How does a binder grip a surface made mostly of loops, where acidic side chains sit among prolines and other nonpolar residues? Covering the nonpolar parts can pay, but any charge or backbone group stripped of water needs a new partner. That was the problem posed by this site on an acyl carrier protein from Hyphomicrobiales. All the structures and binding effects described here were computed, and none was measured.

The target was: MSTSTTKLADIIREALELPDTYPADKLMYSETPGWDSLAHMRIVAAVEEHFNIMMELDDITDFSDYDKGRAILIRHGV

The starting nanobody was: EVQLVESGGGLVQAGGSLRLSCVASGIQFSDHSMAWYRQPPGNERDWVATIRDDREYYADSVKGRFTVSRDNAKNTLYLQMNSLEPEDTATYYCWDGKHRIWGQGTLVTVSS

Computed backbone of the complex, before any changes:
Amino acid sequence: MSTSTTKLADIIREALELPDTYPADKLMYSETPGWDSLAHMRIVAAVEEHFNIMMELDDITDFSDYDKGRAILIRHGV
Amino acid sequence: EVQLVESGGGLVQAGGSLRLSCVASGIQFSDHSMAWYRQPPGNERDWVATIRDDREYYADSVKGRFTVSRDNAKNTLYLQMNSLEPEDTATYYCWDGKHRIWGQGTLVTVSS
Repeated sequence: MSTSTTKLADIIREALELPDTYPADKLMYSETPGWDSLAHMRIVAAVEEHFNIMMELDDITDFSDYDKGRAILIRHGV
Repeated sequence: EVQLVESGGGLVQAGGSLRLSCVASGIQFSDHSMAWYRQPPGNERDWVATIRDDREYYADSVKGRFTVSRDNAKNTLYLQMNSLEPEDTATYYCWDGKHRIWGQGTLVTVSS
């Protein structure tokens, strides 16, 4: 796994107060404990800050799980 | 020193009930995330239930059978387990999301 994908999972885990070993493939909006709309915007902000990107509205809406988050990062060249 | 200690595990027949407790020392519980995880023999540690901001979240495999709660005055997290099945056999761990610490675990064995 690339360093960017590893960091993405860590950002989500930390924001949701999850253990470092929580499976990345189970990180899903509205299914993972605590990942509600408020937490979602905190996650988006943390991703934007860390990767120095700006997510468009379509990106924010599309960011429904870890795999979608990776795709967003790829589209932004990170 | 911050520490979490689970208790209440043991041997129980299928269909039975157990209540697990997790008592914190060195910290005070608040509205932050507290959770139960379990590790079945030979498997990875799986999420069971979370309480955060007085909202409860459950893995699909335990919905309707398990209830998570906490008593902040007693610094205790609870897991009420009803209608237990052999597949619930595991070591159950308490997780404090704010302090990012685990308890040492309590073994639950459900016999058929």

Numbering runs sequentially along each chain, without an antibody scheme. At the outset, the binder's Ser33, Trp95 and Arg100 made polar contacts along the target's Glu17 to Asp20 stretch. Binder Tyr37 and Trp102 lay against target Pro19, while binder Trp47, Thr50 and Tyr57 gathered around target Pro33. Each variant was built on the best design so far, the baseline.

## Variant 1: H32E and S33G

With H32E and S33G in CDR1, computed binding went down. Binder His32 had grazed target Glu17, while binder Ser33 had rested against it and formed a backbone hydrogen bond. The variant had no reliable pose, but a nearby negative charge or a looser loop could have disturbed that contact.

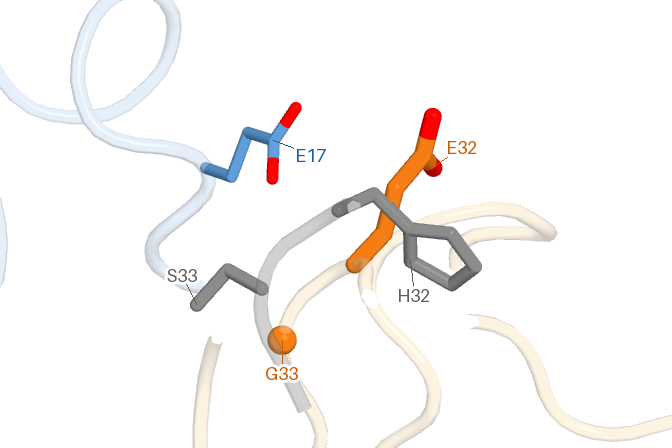
H32E and S33G beside target Glu17, with old side chains gray, new ones orange and target residues blue. The close-ups each come from a single predicted structure, whose polar contacts are dashed; some don't hold up in repeat predictions, and the text doesn't count them.

## Variant 2: S33K and G97Y

Pairing S33K with G97Y ranked worse. Both replaced small binder residues beside target Glu17, which Gly97 in CDR3 had only brushed. Crowding was a possible cause, although the new side chains could not be placed with confidence.

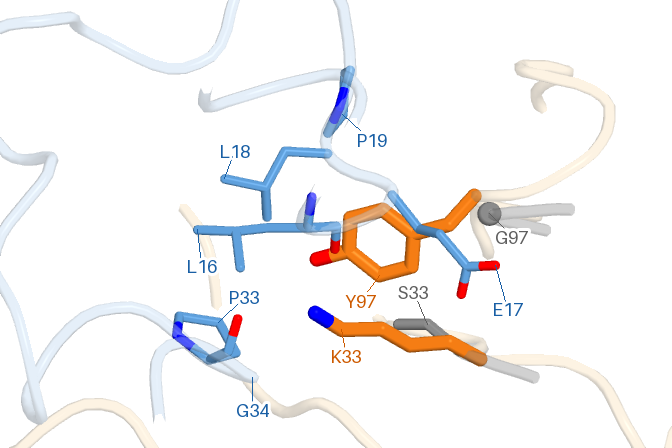
S33K and G97Y, laid onto the baseline pose near target Glu17 and Pro33.

## Variant 3: Y57R and G97S

For Y57R with G97S, predicted binding was weaker. Binder Tyr57 in CDR2 had leaned on target Pro33, and aromatic faces generally suit proline rings. Losing that face may have hurt, as may adding a side chain near target Glu17, but no dependable pose emerged.

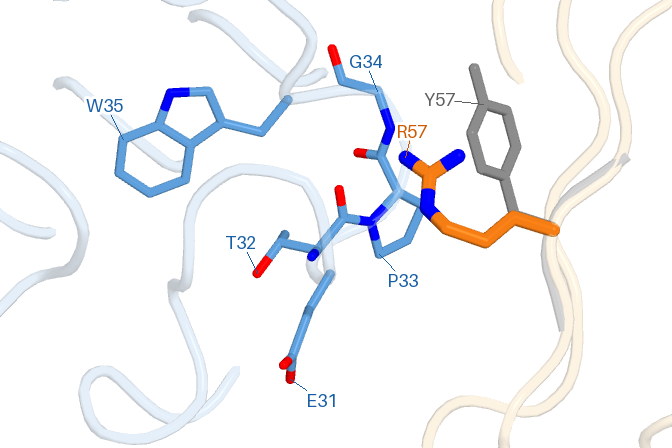
Y57R, overlaid on the baseline pose beside target Glu31 to Trp35.

## Variant 4: K98L and R100L

The CDR3 substitutions K98L and R100L lowered computed binding. Binder Lys98 had only skimmed target Glu17, but Arg100 had hydrogen-bonded to the target's Leu18 backbone and formed a salt bridge with its Asp20. The new arrangement was uncertain, though a leucine side chain could supply neither interaction.

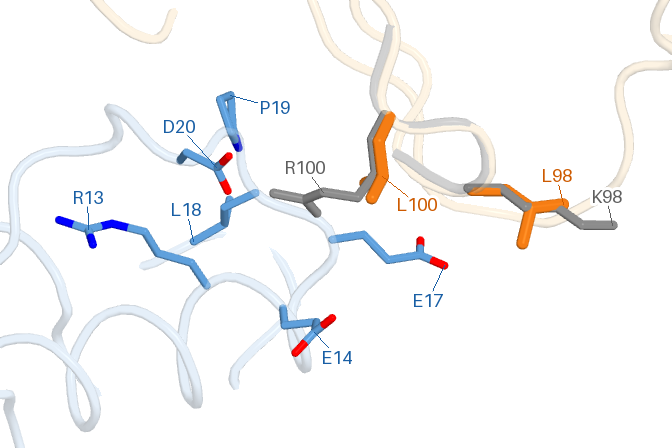
K98L and R100L, laid onto the baseline pose near target Glu17 to Asp20.

## Variant 5: F29I and R52F

F29I together with R52F ranked worse. Binder Phe29 had made no lasting target contact, and binder Arg52 had sat near the like charge of target Arg42. Removing that repulsion might have been expected to help, so the old contacts did not explain the result, and the new ones were unresolved.

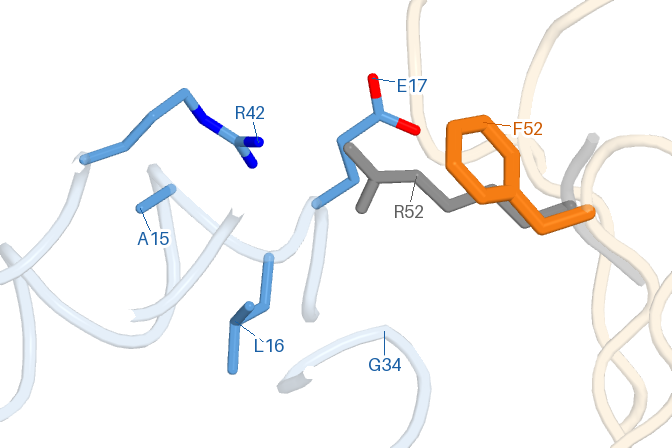
R52F near target Leu16, Glu17, Gly34 and Arg42.

## Variant 6: M34V and Y57W

With M34V and Y57W, computed binding went up sharply, and this became the baseline. Where binder Tyr57 had touched target Pro33, tryptophan covered both Pro33 and Gly34. Binder Ser33 also gained a hydrogen bond to target Glu17.

The broader ring plausibly suited this loop because glycine leaves its backbone open to close approach. Binder position 34 had no stable target contact before or after, but it could have acted indirectly, so the credit belonged to the pair.

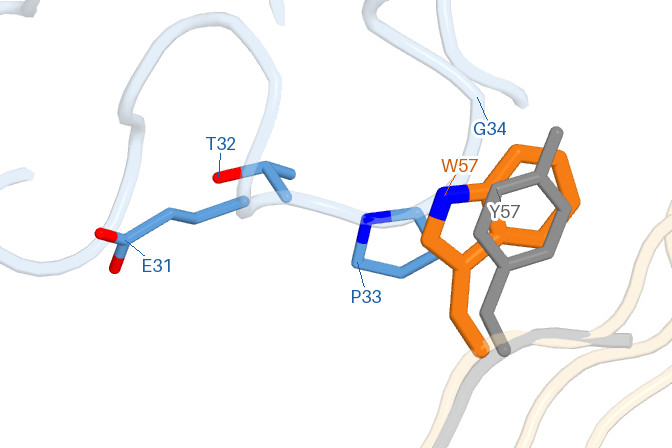
Y57W beside target Glu31, Thr32, Pro33 and Gly34.

## Variant 7: G97R and R100K

G97R and R100K made predicted binding far weaker than in the new baseline. Lysine kept the charge at binder position 100, but may have been unable to bridge target Leu18 and Asp20 as arginine's branched tip had. The bulky Arg97 was another suspect, and no trustworthy pose was found.

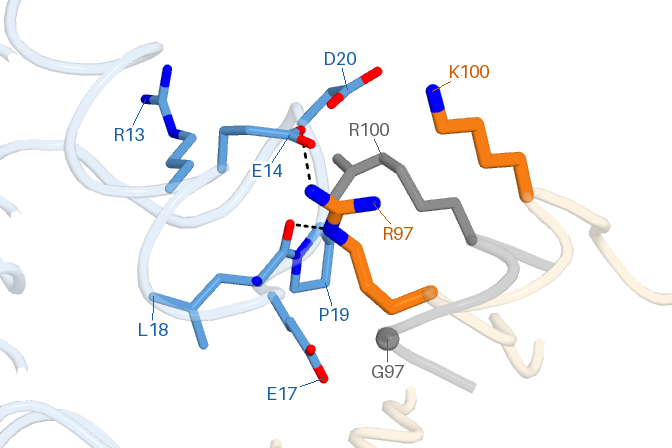
G97R and R100K near target Glu17 to Asp20.

## Variant 8: S33R and R100W

The combination of S33R and R100W ranked far worse. It replaced the compact serine that had hydrogen-bonded to target Glu17 and removed the charge paired with target Asp20. Either change could have explained why the model no longer settled on a clear complex.

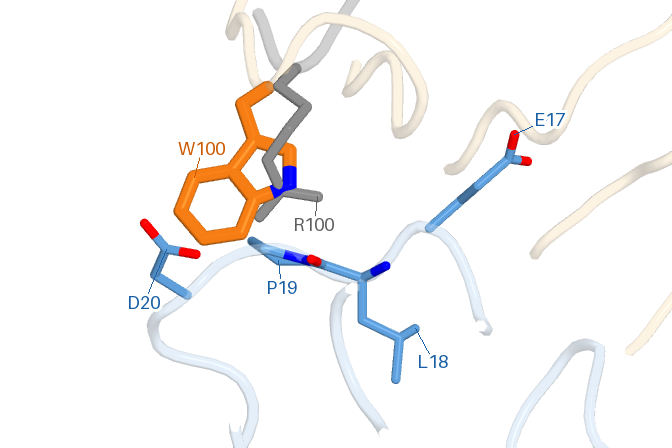
R100W, overlaid on the baseline pose beside target Glu17 to Asp20.

## Variant 9: W95I and R100N

After W95I and R100N, computed binding fell steeply. Binder Trp95 had lain against target Leu18 and Pro19 while hydrogen-bonding to the Glu17 backbone. The new contacts were uncertain, but isoleucine lacked both the ring and its hydrogen-bond donor, and asparagine could not form a salt bridge with target Asp20.

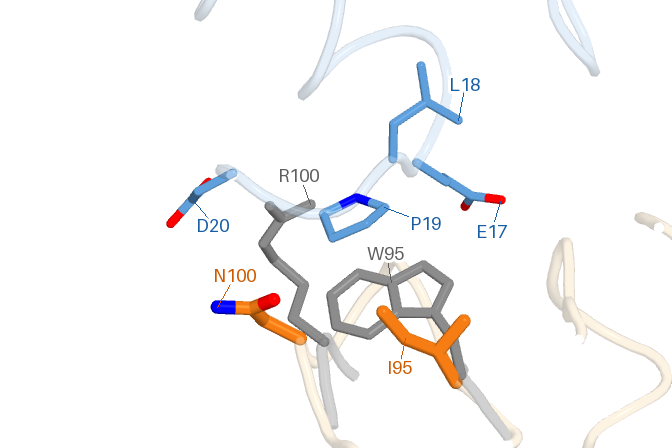
W95I and R100N, laid onto the baseline pose near target Glu17 to Asp20.

## Variant 10: S30G and R52F

S30G with R52F strengthened predicted binding, and both were carried forward. Binder position 30 still made no steady contact. At position 52, the like-charge encounter with target Arg42 gave way to packing against target Leu16, Glu17 and Gly34. Binder Trp57 also reached target Thr32, although binder Ser33 lost its extra hydrogen bond.

Trading repulsion for packing was a plausible benefit. Yet R52F had ranked worse alongside F29I on the starting design, so the accompanying substitution or the background apparently mattered.

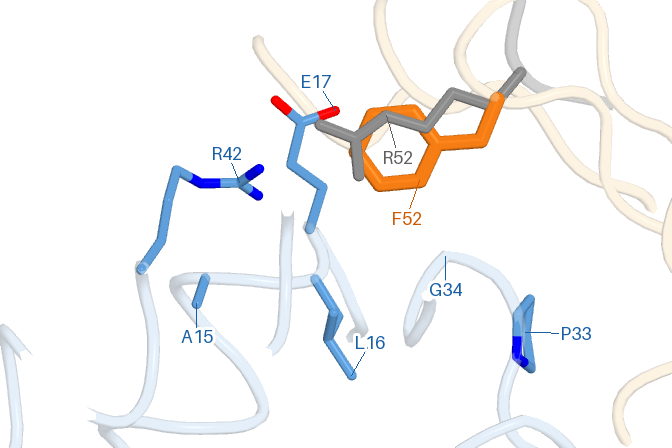
R52F among target Leu16, Glu17, Gly34 and Arg42.

## Variant 11: F52W and G97R

Next came F52W and G97R, which ranked far worse. Binder Phe52 had fitted against target Leu16, Glu17 and Gly34, where tryptophan may have been too large. However, the pose was unresolved, and G97R had already appeared in another large drop.

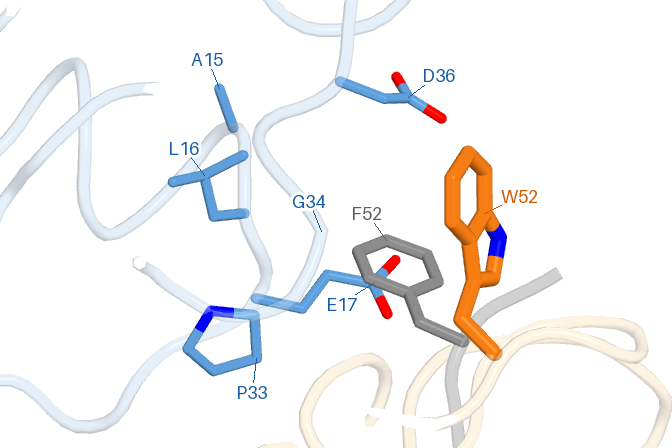
F52W, overlaid on the baseline pose near target Leu16, Glu17 and Gly34.

## Variant 12: D31S and E56L

With D31S and E56L, computed binding went up, making this the baseline. Neither binder position touched the target consistently before or after, so direct contacts offered no explanation. Removing two negative charges may have eased the approach to an acidic site.

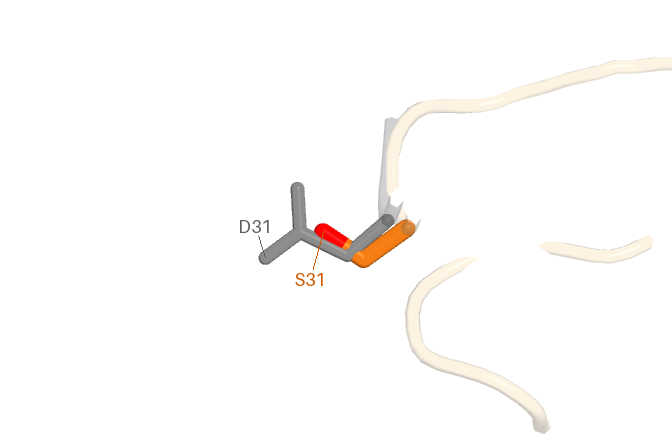
D31S, with no target residue close enough to be drawn.

## Variant 13: T50D and G97H

T50D and G97H left predicted binding far weaker. Binder Thr50 had sat against target Pro33, which offered no partner for aspartate's charge, and histidine added bulk near target Glu17. Without a reliable pose, both remained possible causes.

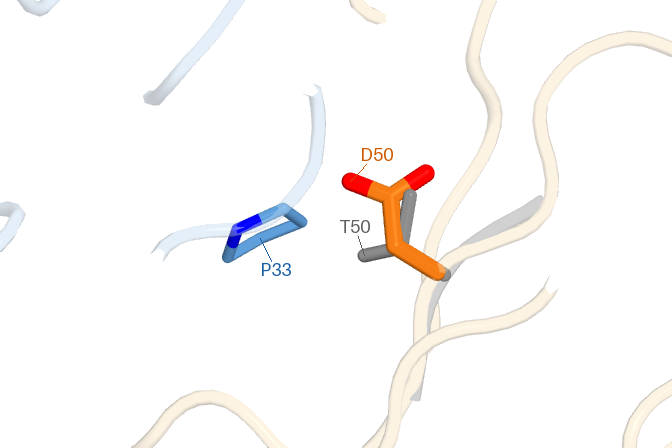
T50D, laid onto the baseline pose beside target Pro33.

## Variant 14: R55K and R100T

The variant carrying R55K and R100T ranked far worse. Here the new contacts could be read. Binder Lys55 kept the salt bridge that Arg55 had made with target Asp36, whereas Thr100 lost the links to both target Leu18 and Asp20. Binder Trp57 also lost a contact with target Ser30. This pointed toward position 100 as the main cost, though it was not tested alone.

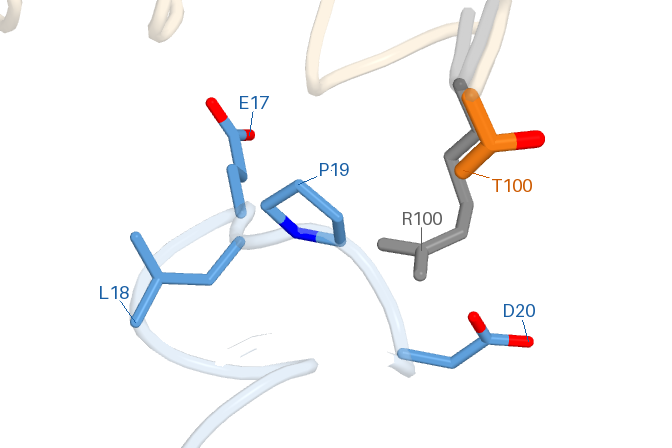
R100T beside target Glu17, Leu18, Pro19 and Asp20.

## Variant 15: S33R and G97S

S33R plus G97S sent computed binding sharply down. Two small binder residues next to target Glu17 had again been enlarged, and the complex was poorly defined. Arginine's charge might have suited glutamate, but the available space perhaps mattered more.

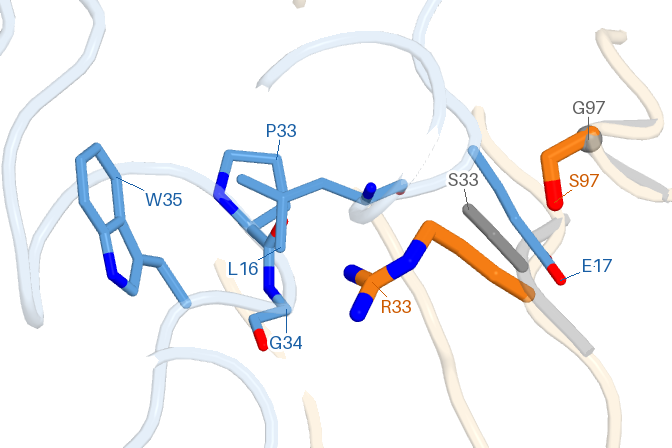
S33R and G97S, overlaid on the baseline pose near target Glu17 and Pro33.

## Variant 16: T50S and W57R

For T50S with W57R, predicted binding was much weaker. In the baseline, binder Trp57 stretched along target Ser30 to Gly34, and binder Thr50 touched Pro33 in that loop. Removing the ring and a methyl group probably reduced this packing, though no firm pose confirmed it.

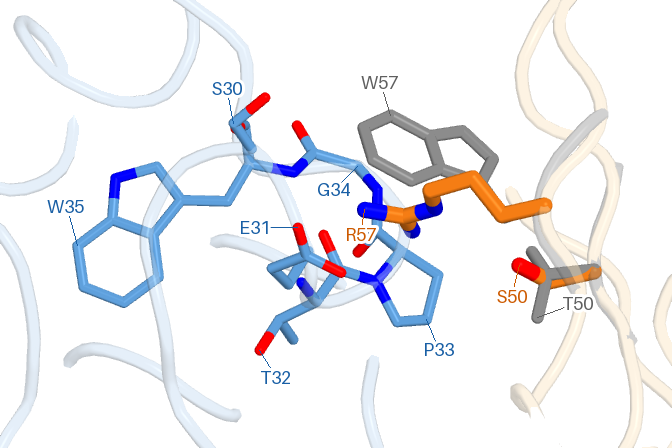
T50S and W57R, laid onto the baseline pose along target Ser30 to Trp35.

## Variant 17: F52N and W57Q

Together, F52N and W57Q ranked far worse. The two binder rings had covered target Leu16, Glu17 and the Ser30 to Gly34 loop. Smaller polar amides presumably could not replace that surface, although their placement remained uncertain.

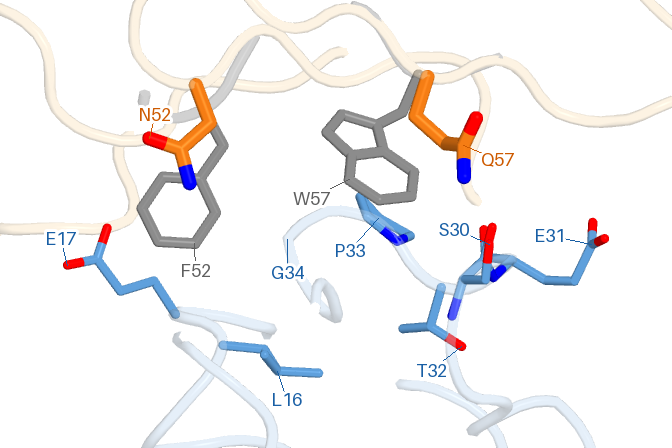
F52N and W57Q, overlaid on the baseline pose near target Leu16, Glu17 and Ser30 to Gly34.

## What this target wants from a binder

The best design was variant 12, which carried S30G, D31S, M34V, R52F, E56L and Y57W. It ranked far better than the start, and its interface was predicted with confidence.

Its sequence was: EVQLVESGGGLVQAGGSLRLSCVASGIQFGSHSVAWYRQPPGNERDWVATIFDDRLWYADSVKGRFTVSRDNAKNTLYLQMNSLEPEDTATYYCWDGKHRIWGQGTLVTVSS

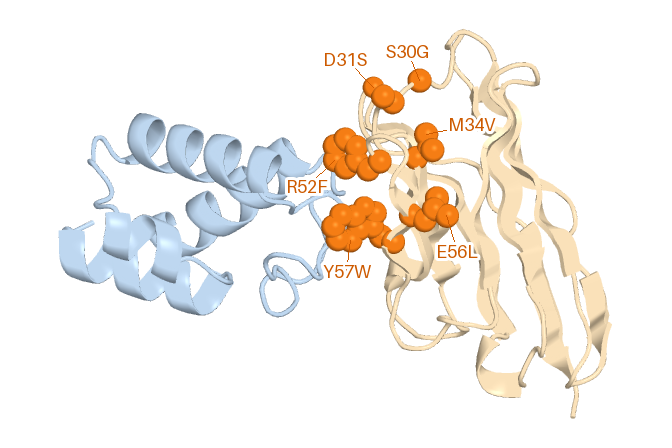
The whole final complex, with the target pale blue, the binder pale orange and side chains that differ from the start as orange spheres.

The predictions favored aromatic cover for the target's prolines and neighboring backbone. Binder Tyr37, Trp95 and Trp102 met target Pro19, while binder Trp47 and Trp57, with the uncharged Thr50, met target Pro33. Binder Phe52 spanned the two target segments, touching Leu16, Glu17 and Gly34.

Around that packing, they favored a small serine at binder position 33 beside target Glu17, arginine at 100 for target Leu18 and Asp20, and fewer acidic residues nearby. A positive side chain at binder position 55 paired with target Asp36.

They disfavored enlarging binder Ser33 or Gly97, replacing Arg100 or Thr50, and giving up the rings at positions 52, 57 and 95. Because every substitution came in a pair, these preferences were inferred from recurring patterns and modelled contacts.